The target was 7,8-dihydroneopterin aldolase from Bacillaceae, an enzyme of folate biosynthesis. The site was a largely helical surface with adjoining loops, and the binder was a nanobody.

Target sequence: MDKIHVKGMKFYGYHGLYPEENKLGQRYIVHLTIETDLSKAGKTDHMDNSIDYGRIYEVTKEIVEGRARKLVEALAEDIASQLFHAFPTINGINVEIEKPEAPIPGQFDAVGVEIYRENPL

Starting nanobody: EVKLVESGGGLVQPGGSLRLSCAASGSISDFFIMGWYRQTPGKQRDLVADILLRGSTGYGDSVKGRFTISRDNTKNTVYLQMNSLKPEDTAVYYCYGTRYEGQEYWGQGTQVTVSS

Folding the sequences together gives this model.
Amino acid sequence: MDKIHVKGMKFYGYHGLYPEENKLGQRYIVHLTIETDLSKAGKTDHMDNSIDYGRIYEVTKEIVEGRARKLVEALAEDIASQLFHAFPTINGINVEIEKPEAPIPGQFDAVGVEIYRENPL
Amino acid sequence: EVKLVESGGGLVQPGGSLRLSCAASGSISDFFIMGWYRQTPGKQRDLVADILLRGSTGYGDSVKGRFTISRDNTKNTVYLQMNSLKPEDTAVYYCYGTRYEGQEYWGQGTQVTVSS
């Protein structure tokens, strides 16, 4: 299956189980891999036959910068679900969310989650 | 509980305008995507326009430049301004919304007929 990549989208959000995360917020990095048929856009050289990267970014941004969630798993689920609604032609989506500044004792580059969902629509 | 109710449909001549409204019984600020689909008999529903909570809009190809979607949180309503209407725009128009957990809500539909 053909793929669109939208990597390294950087946002600031207030998600988490701890009150400090909800008050102070932290950086979130989102990586998307979107499975969809790209042959029509490639053969016609028409924007209308492709998926708008800017719209993908806007949907993702509004979710990550919107209502605070307790778990990043819920955030990832909602990103996948809303993108399927915004782009019904997407076949599947991989969502990876990193928290490089998670308030956990230790030294690491990031903690996070990665999920894959097929379009249920 | 939460219901979406469309209004503003009707009969209009080609080249005319209509404004559809979709009122929510709850707050539209609870909806992430709101928008409009349309359906002609025997066909699947087509996306007409959608609008995100913070105002970003998207349009179907056949309506770009003619239709404008907006949301007004103070009136708890989403609007679809339809200009330069064509007979091909004749359809039942459905209001549509999603909440953050992926719950879908649909209105009952309002008929728009573009004819002499």

At the site, one stretch of the target presented Arg55, Glu58, Val59, Glu62 and Ile63, and another presented Gln82, His85 and Ala86. Numbering runs sequentially along each chain and follows no antibody scheme. All structures and binding outcomes here were computed, and none came from an experiment. Each variant was made from the parent sequence, meaning the best design up to that point.

## Variant 1: positions 32 and 58

The nanobody received two replacements, phenylalanine 32 to glutamate in CDR1 and glycine 58 to asparagine in CDR2. Phe32 had rested against the target's Val59, Glu62, Ile63 and Gln82, while Gly58 had grazed target Arg55. The pair was predicted to be strongly deleterious and was dropped. No reliable binding mode emerged. A carboxylate beside hydrophobic residues and a glutamate was plausibly costly, though either replacement could have been responsible.

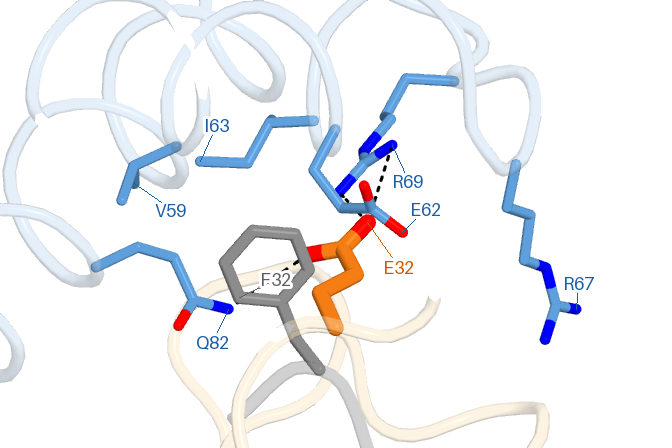
Phenylalanine 32 (gray) to glutamate (orange), with target residues including Val59, Glu62, Ile63 and Gln82 in blue. In every panel, a dashed line is a polar contact in that particular model; the text follows the consensus of the predictions, so the two can differ.

## Variant 2: position 57

Threonine 57 to glutamine altered a CDR2 residue whose backbone had hydrogen-bonded to target Arg55. It was predicted to be neutral, so the parent sequence stayed. Gln57 only brushed the arginine, and the salt bridge from binder Lys64 to target Asp48 disappeared, suggesting that neither bond mattered much.

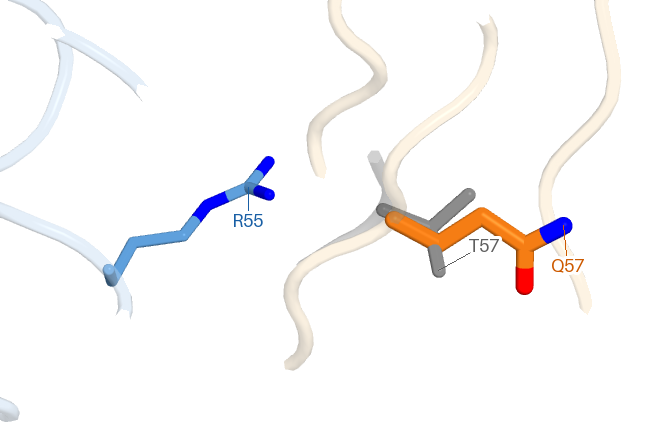
Threonine 57 to glutamine, beside target Arg55.

## Variant 3: position 52

In CDR2, leucine 52 to glutamine changed a side chain lying across the target's Arg55, Glu58, Val59 and Glu62. The variant was expected to be a much weaker binder and was set aside. Its placement was uncertain, but a polar amide was probably a poor cover for the valine and the aliphatic stems of its charged neighbors.

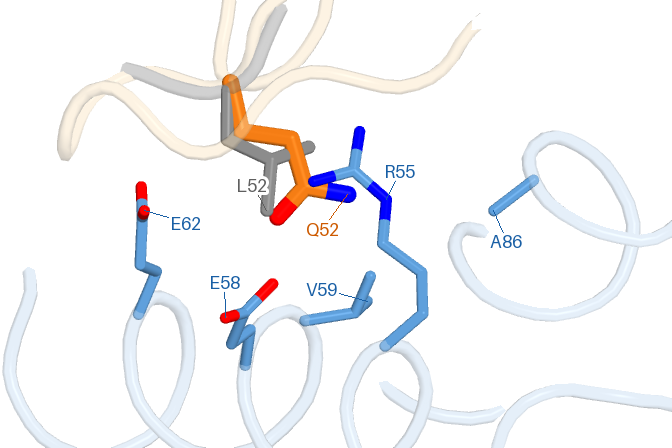
Leucine 52 to glutamine, overlaid on the parent pose near target Arg55, Glu58, Val59 and Glu62.

## Variant 4: position 50

Aspartate 50 to asparagine involved a CDR2 residue that had formed a salt bridge with target Arg55. The replacement was predicted to stabilize the complex and entered the parent sequence. Asn50 hydrogen-bonded to that arginine and to the backbone of target Ala86. Unlike a carboxylate, an amide can both donate and accept hydrogen bonds, which likely let it link the two stretches of the site.

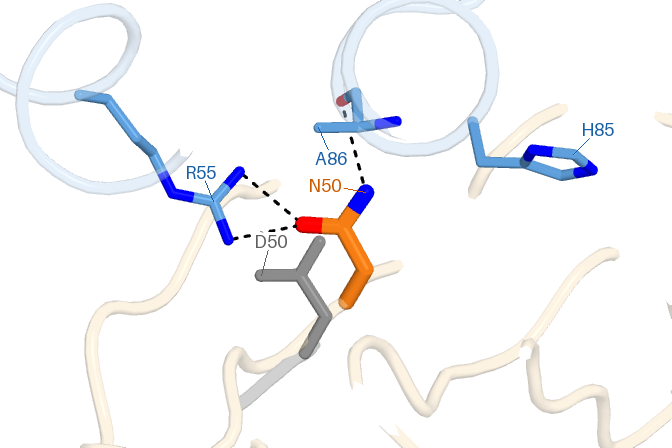
Aspartate 50 to asparagine, with target Arg55, His85 and Ala86.

## Variant 5: position 102

Glycine 102 to serine added a side chain where CDR3 had skimmed the target's Asp78, Ser81, Gln82 and His85. Predicted binding was essentially unchanged, and glycine remained. Ser102 hydrogen-bonded to target Asp78 and Ser81, but such bonds may only have repaid the cost of displacing water.

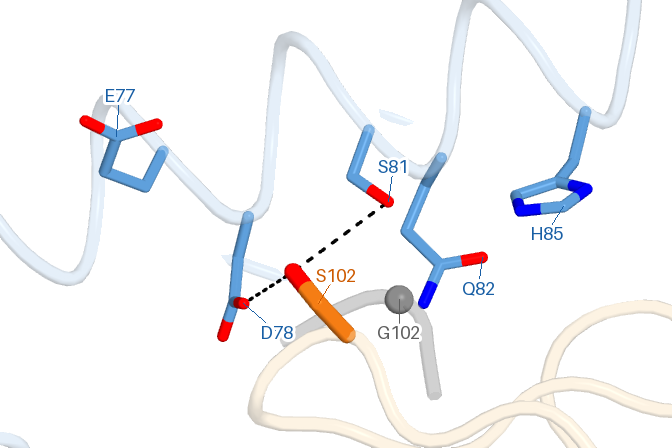
Glycine 102 to serine, near target Asp78, Ser81, Gln82 and His85.

## Variant 6: positions 52 and 58

Leucine 52 to isoleucine was combined with glycine 58 to glutamate. The leucine had contacted target Glu58, Val59 and Glu62, and the glycine had just reached target Arg55. Together they were predicted to be neutral and were not kept. Ile52 lay against target Arg55 and Val59, while the new glutamate made little contact. Keeping a similarly sized hydrocarbon over the valine may explain the tolerance.

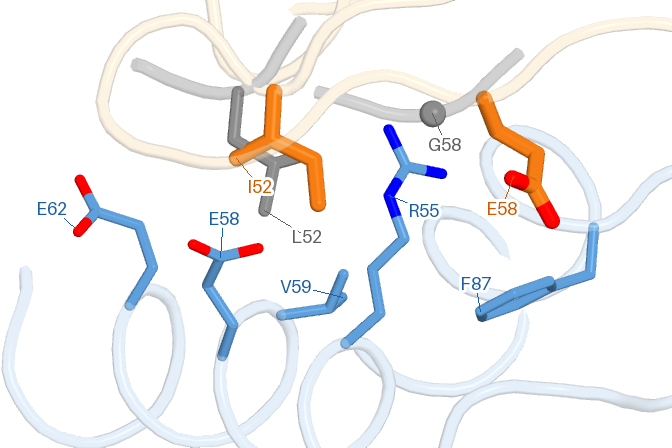
Leucine 52 to isoleucine and glycine 58 to glutamate, with target Arg55, Val59 and Phe87.

## Variant 7: positions 33 and 50

Isoleucine 33 to valine in CDR1 accompanied asparagine 50 to serine. Ile33 had leaned on target Gln82, His85 and Ala86, and Asn50 had linked target Arg55 and Ala86. The combination was predicted to destabilize the complex severely and was discarded. No trustworthy pose was found. Both side chains became shorter and may have fallen out of reach of their partners, but their effects could not be separated.

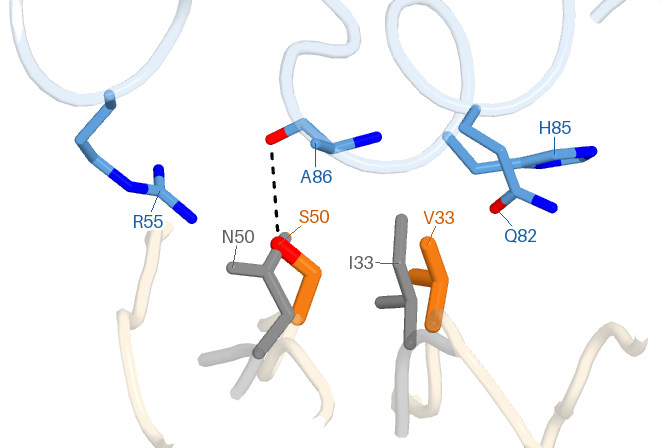
Isoleucine 33 to valine and asparagine 50 to serine, with target Arg55, Gln82, His85 and Ala86.

## Variant 8: positions 99 and 100

CDR3 took two replacements, arginine 99 to aspartate and tyrosine 100 to methionine. Arg99 had bonded through its backbone to target Gln82, and Tyr100 had rested on target Arg69. Expected to be a stronger binder, this variant became the parent sequence. Asp99 kept the backbone bond, whereas Met100 hardly reached the arginine. Elsewhere, binder Arg54 gained a salt bridge to target Glu62 and binder Glu101 settled against target Arg67, while some CDR1 packing was lost. These mixed changes did not clearly explain the gain or single out either replacement.

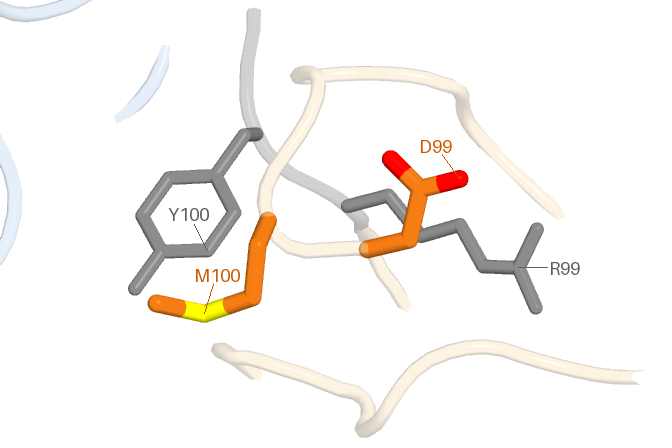
Arginine 99 to aspartate and tyrosine 100 to methionine, with the earlier binder overlaid on the variant's pose and no target residue near enough to draw.

## Variant 9: position 57

Threonine 57 to glutamine recurred in this new background, where the threonine had only glancing contact with target Arg55. The prediction was neutral, leaving the parent sequence intact. Gln57 was just as peripheral, consistent with a side chain that contributed little.

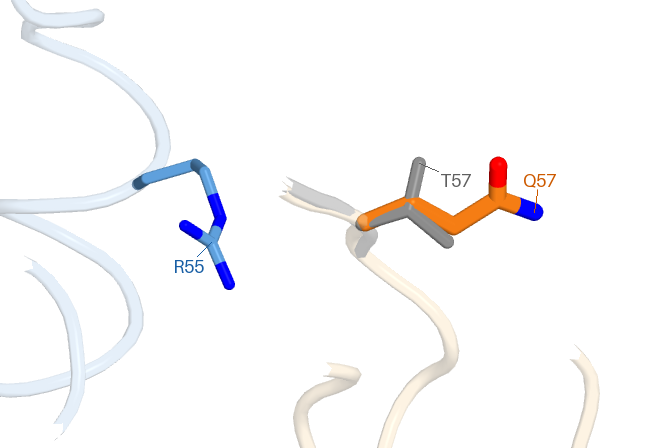
Threonine 57 to glutamine, with target Arg55.

## Variant 10: positions 52 and 101

Leucine 52 to tryptophan was paired with glutamate 101 to tryptophan in CDR3. Leu52 had covered target Arg55, Glu58 and Val59, and Glu101 had formed a salt bridge with target Arg67. The pair was predicted to be highly deleterious and was not retained. The complex could not be modelled with confidence. Crowding at position 52, loss of the charge pair, or both could have been the cause.

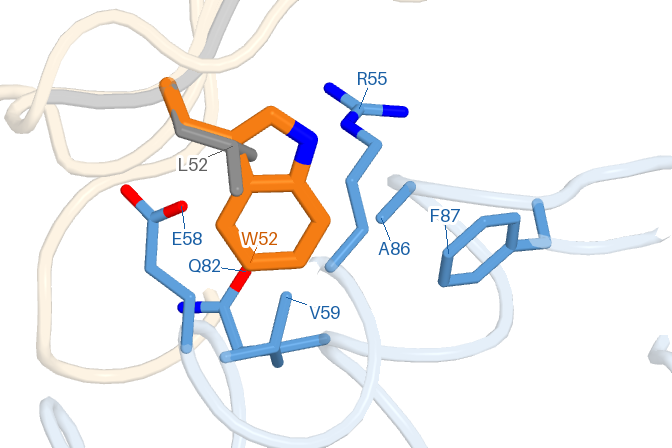
Leucine 52 to tryptophan, overlaid on the parent pose near target Arg55, Glu58 and Val59.

## Variant 11: position 102

Glycine 102 to alanine put a methyl group on a residue that had scarcely touched target Gln82. This was predicted to be beneficial and was carried forward. Ala102 packed against the glutamine, although binder Glu101 and Glu104 lost some packing. The methyl may have filled a small gap without the desolvation cost of the serine tried in an earlier background.

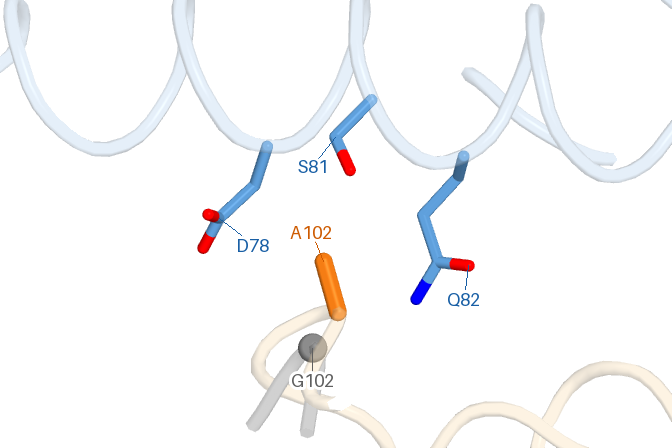
Glycine 102 to alanine, with target Asp78, Ser81 and Gln82.

## Variant 12: positions 56 and 99

Serine 56 to glutamine in CDR2 came with aspartate 99 to asparagine. Ser56 had hydrogen-bonded to target Arg55 and Glu58, and the Asp99 backbone to target Gln82. A far weaker binder was expected, so the parent sequence stood. Gln56 touched both of the serine's partners without bonding to them, while Asn99 preserved its backbone bond. The lost hydrogen bonds were a likely cause, though removing the charge at 99 may also have counted.

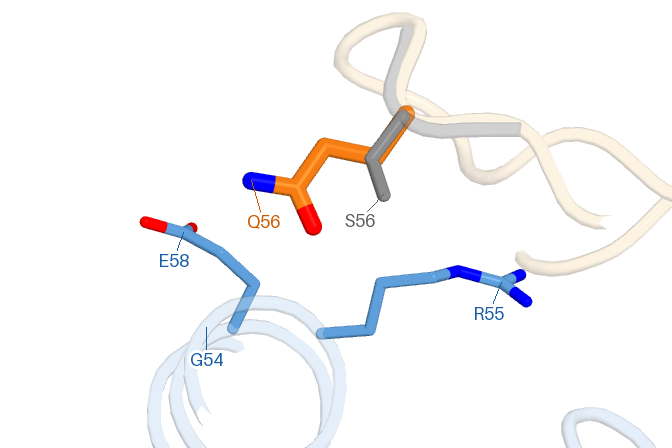
Serine 56 to glutamine, with target Gly54, Arg55 and Glu58.

## Variant 13: position 32

Phenylalanine 32 to tyrosine added a hydroxyl to the ring lying against target Val59, Glu62 and Gln82. It was predicted to destabilize the complex and was left behind. Tyr32 lost contact with the glutamine, and binder Arg54 stopped packing against target Glu62. The longer, more polar side chain probably fitted this spot less well.

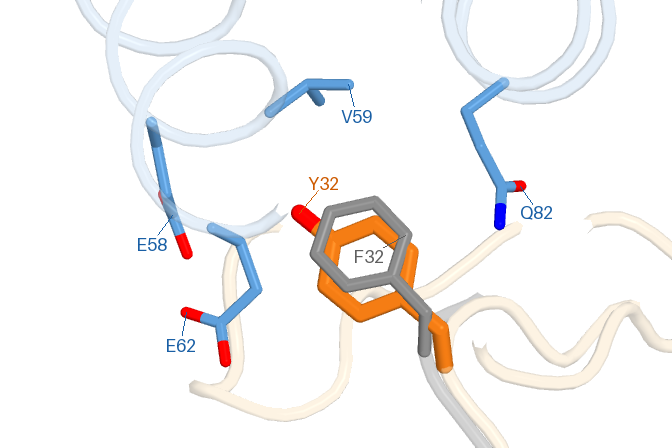
Phenylalanine 32 to tyrosine, with target Glu58, Val59, Glu62 and Gln82.

## Variant 14: position 32

Phenylalanine 32 to lysine exchanged the same ring, with its contacts to target Val59, Glu62 and Gln82, for a positive charge. The replacement was predicted to be very deleterious and was not adopted. Lys32 made only faint contact with target Glu62 and Gln82. Nearby acidic residues apparently could not compensate for lost hydrophobic packing.

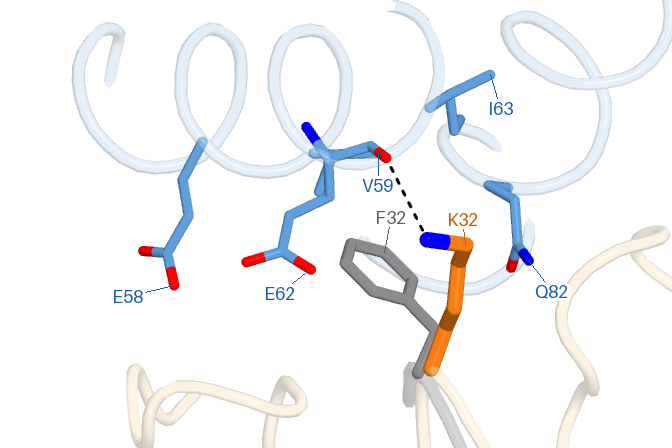
Phenylalanine 32 to lysine, with target Val59, Glu62, Ile63 and Gln82.

## Variant 15: position 56

Serine 56 to leucine placed a hydrocarbon where the serine had hydrogen-bonded to target Arg55 and Glu58. The variant was expected to be a weaker binder, and serine stayed. Leu56 packed against both residues but bonded to neither. As with glutamine, added bulk seemed a poor substitute for a well-placed hydroxyl.

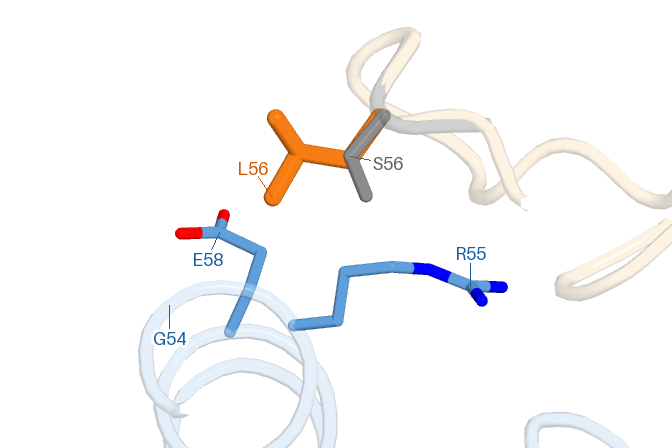
Serine 56 to leucine, with target Gly54, Arg55 and Glu58.

## Variant 16: positions 32 and 53

Phenylalanine 32 to leucine was joined by leucine 53 to isoleucine in CDR2. Phe32 had contacted target Val59, Glu62 and Gln82, while Leu53 had only grazed that glutamate. The pair was predicted to stabilize the complex and was kept. Leu32 nestled against target Glu62, Ile63 and Gln82, and binder Ile53 and Met100 both packed against target Glu62, although binder Ser56 lost its backbone bond to target Arg55. A closer fit around the glutamate plausibly helped, but neither replacement was tested alone.

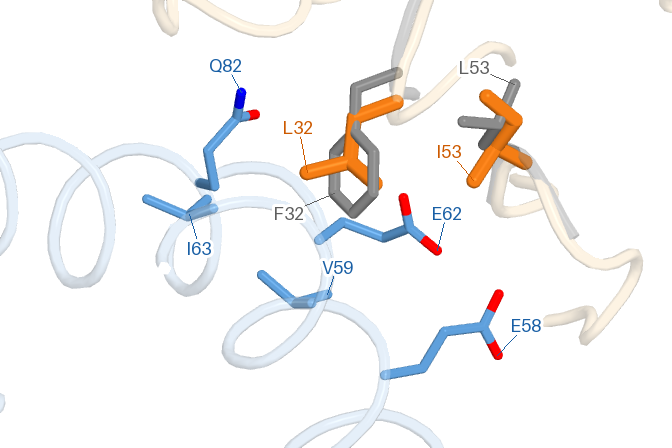
Phenylalanine 32 to leucine and leucine 53 to isoleucine, with target Val59, Glu62, Ile63 and Gln82.

## What the predictions favored

Variant 16 was the best design overall, with a confidently modelled interface and far better predicted binding than the start. Its replacements left Leu32, Asn50, Ile53, Asp99, Met100 and Ala102 in the nanobody.

Final sequence: EVKLVESGGGLVQPGGSLRLSCAASGSISDFLIMGWYRQTPGKQRDLVANILIRGSTGYGDSVKGRFTISRDNTKNTVYLQMNSLKPEDTAVYYCYGTDMEAQEYWGQGTQVTVSS

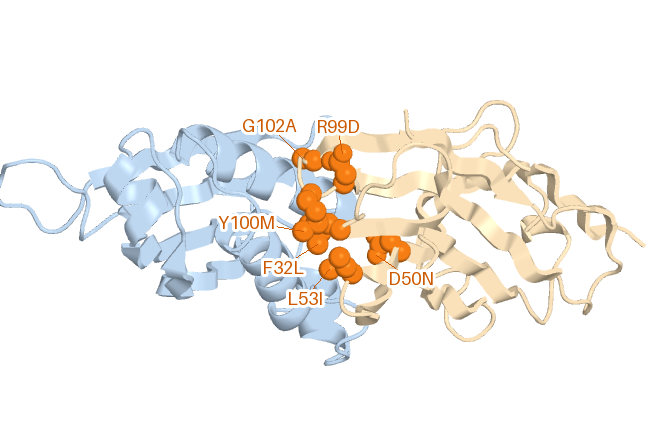
The final complex, with the target pale blue, the binder pale orange and side chains that differ from the start as orange spheres.

The predictions favored a center of medium-sized hydrophobic side chains at binder positions 32, 33, 52 and 53, covering the target's Val59, Glu62, Ile63 and Ala86. Beside it they favored compact polar groups: an amide at 50 to link target Arg55 and Ala86, and serine at 56 to bond with target Glu58. In CDR3, alanine suited position 102 against target Gln82, which binder Thr98 and the Asp99 backbone also engaged. Binder Glu101 paired with target Arg67, and Asp99 and Met100 were supported only as a pair.

The predictions disfavored polar or charged side chains at binder position 32, glutamine at 52 and bulky residues at 56. Shortening 33 and 50 together also fared badly, as did tryptophans at both 52 and 101. Position 57 appeared to matter little, and extra hydrogen bonds from 102 brought no predicted gain.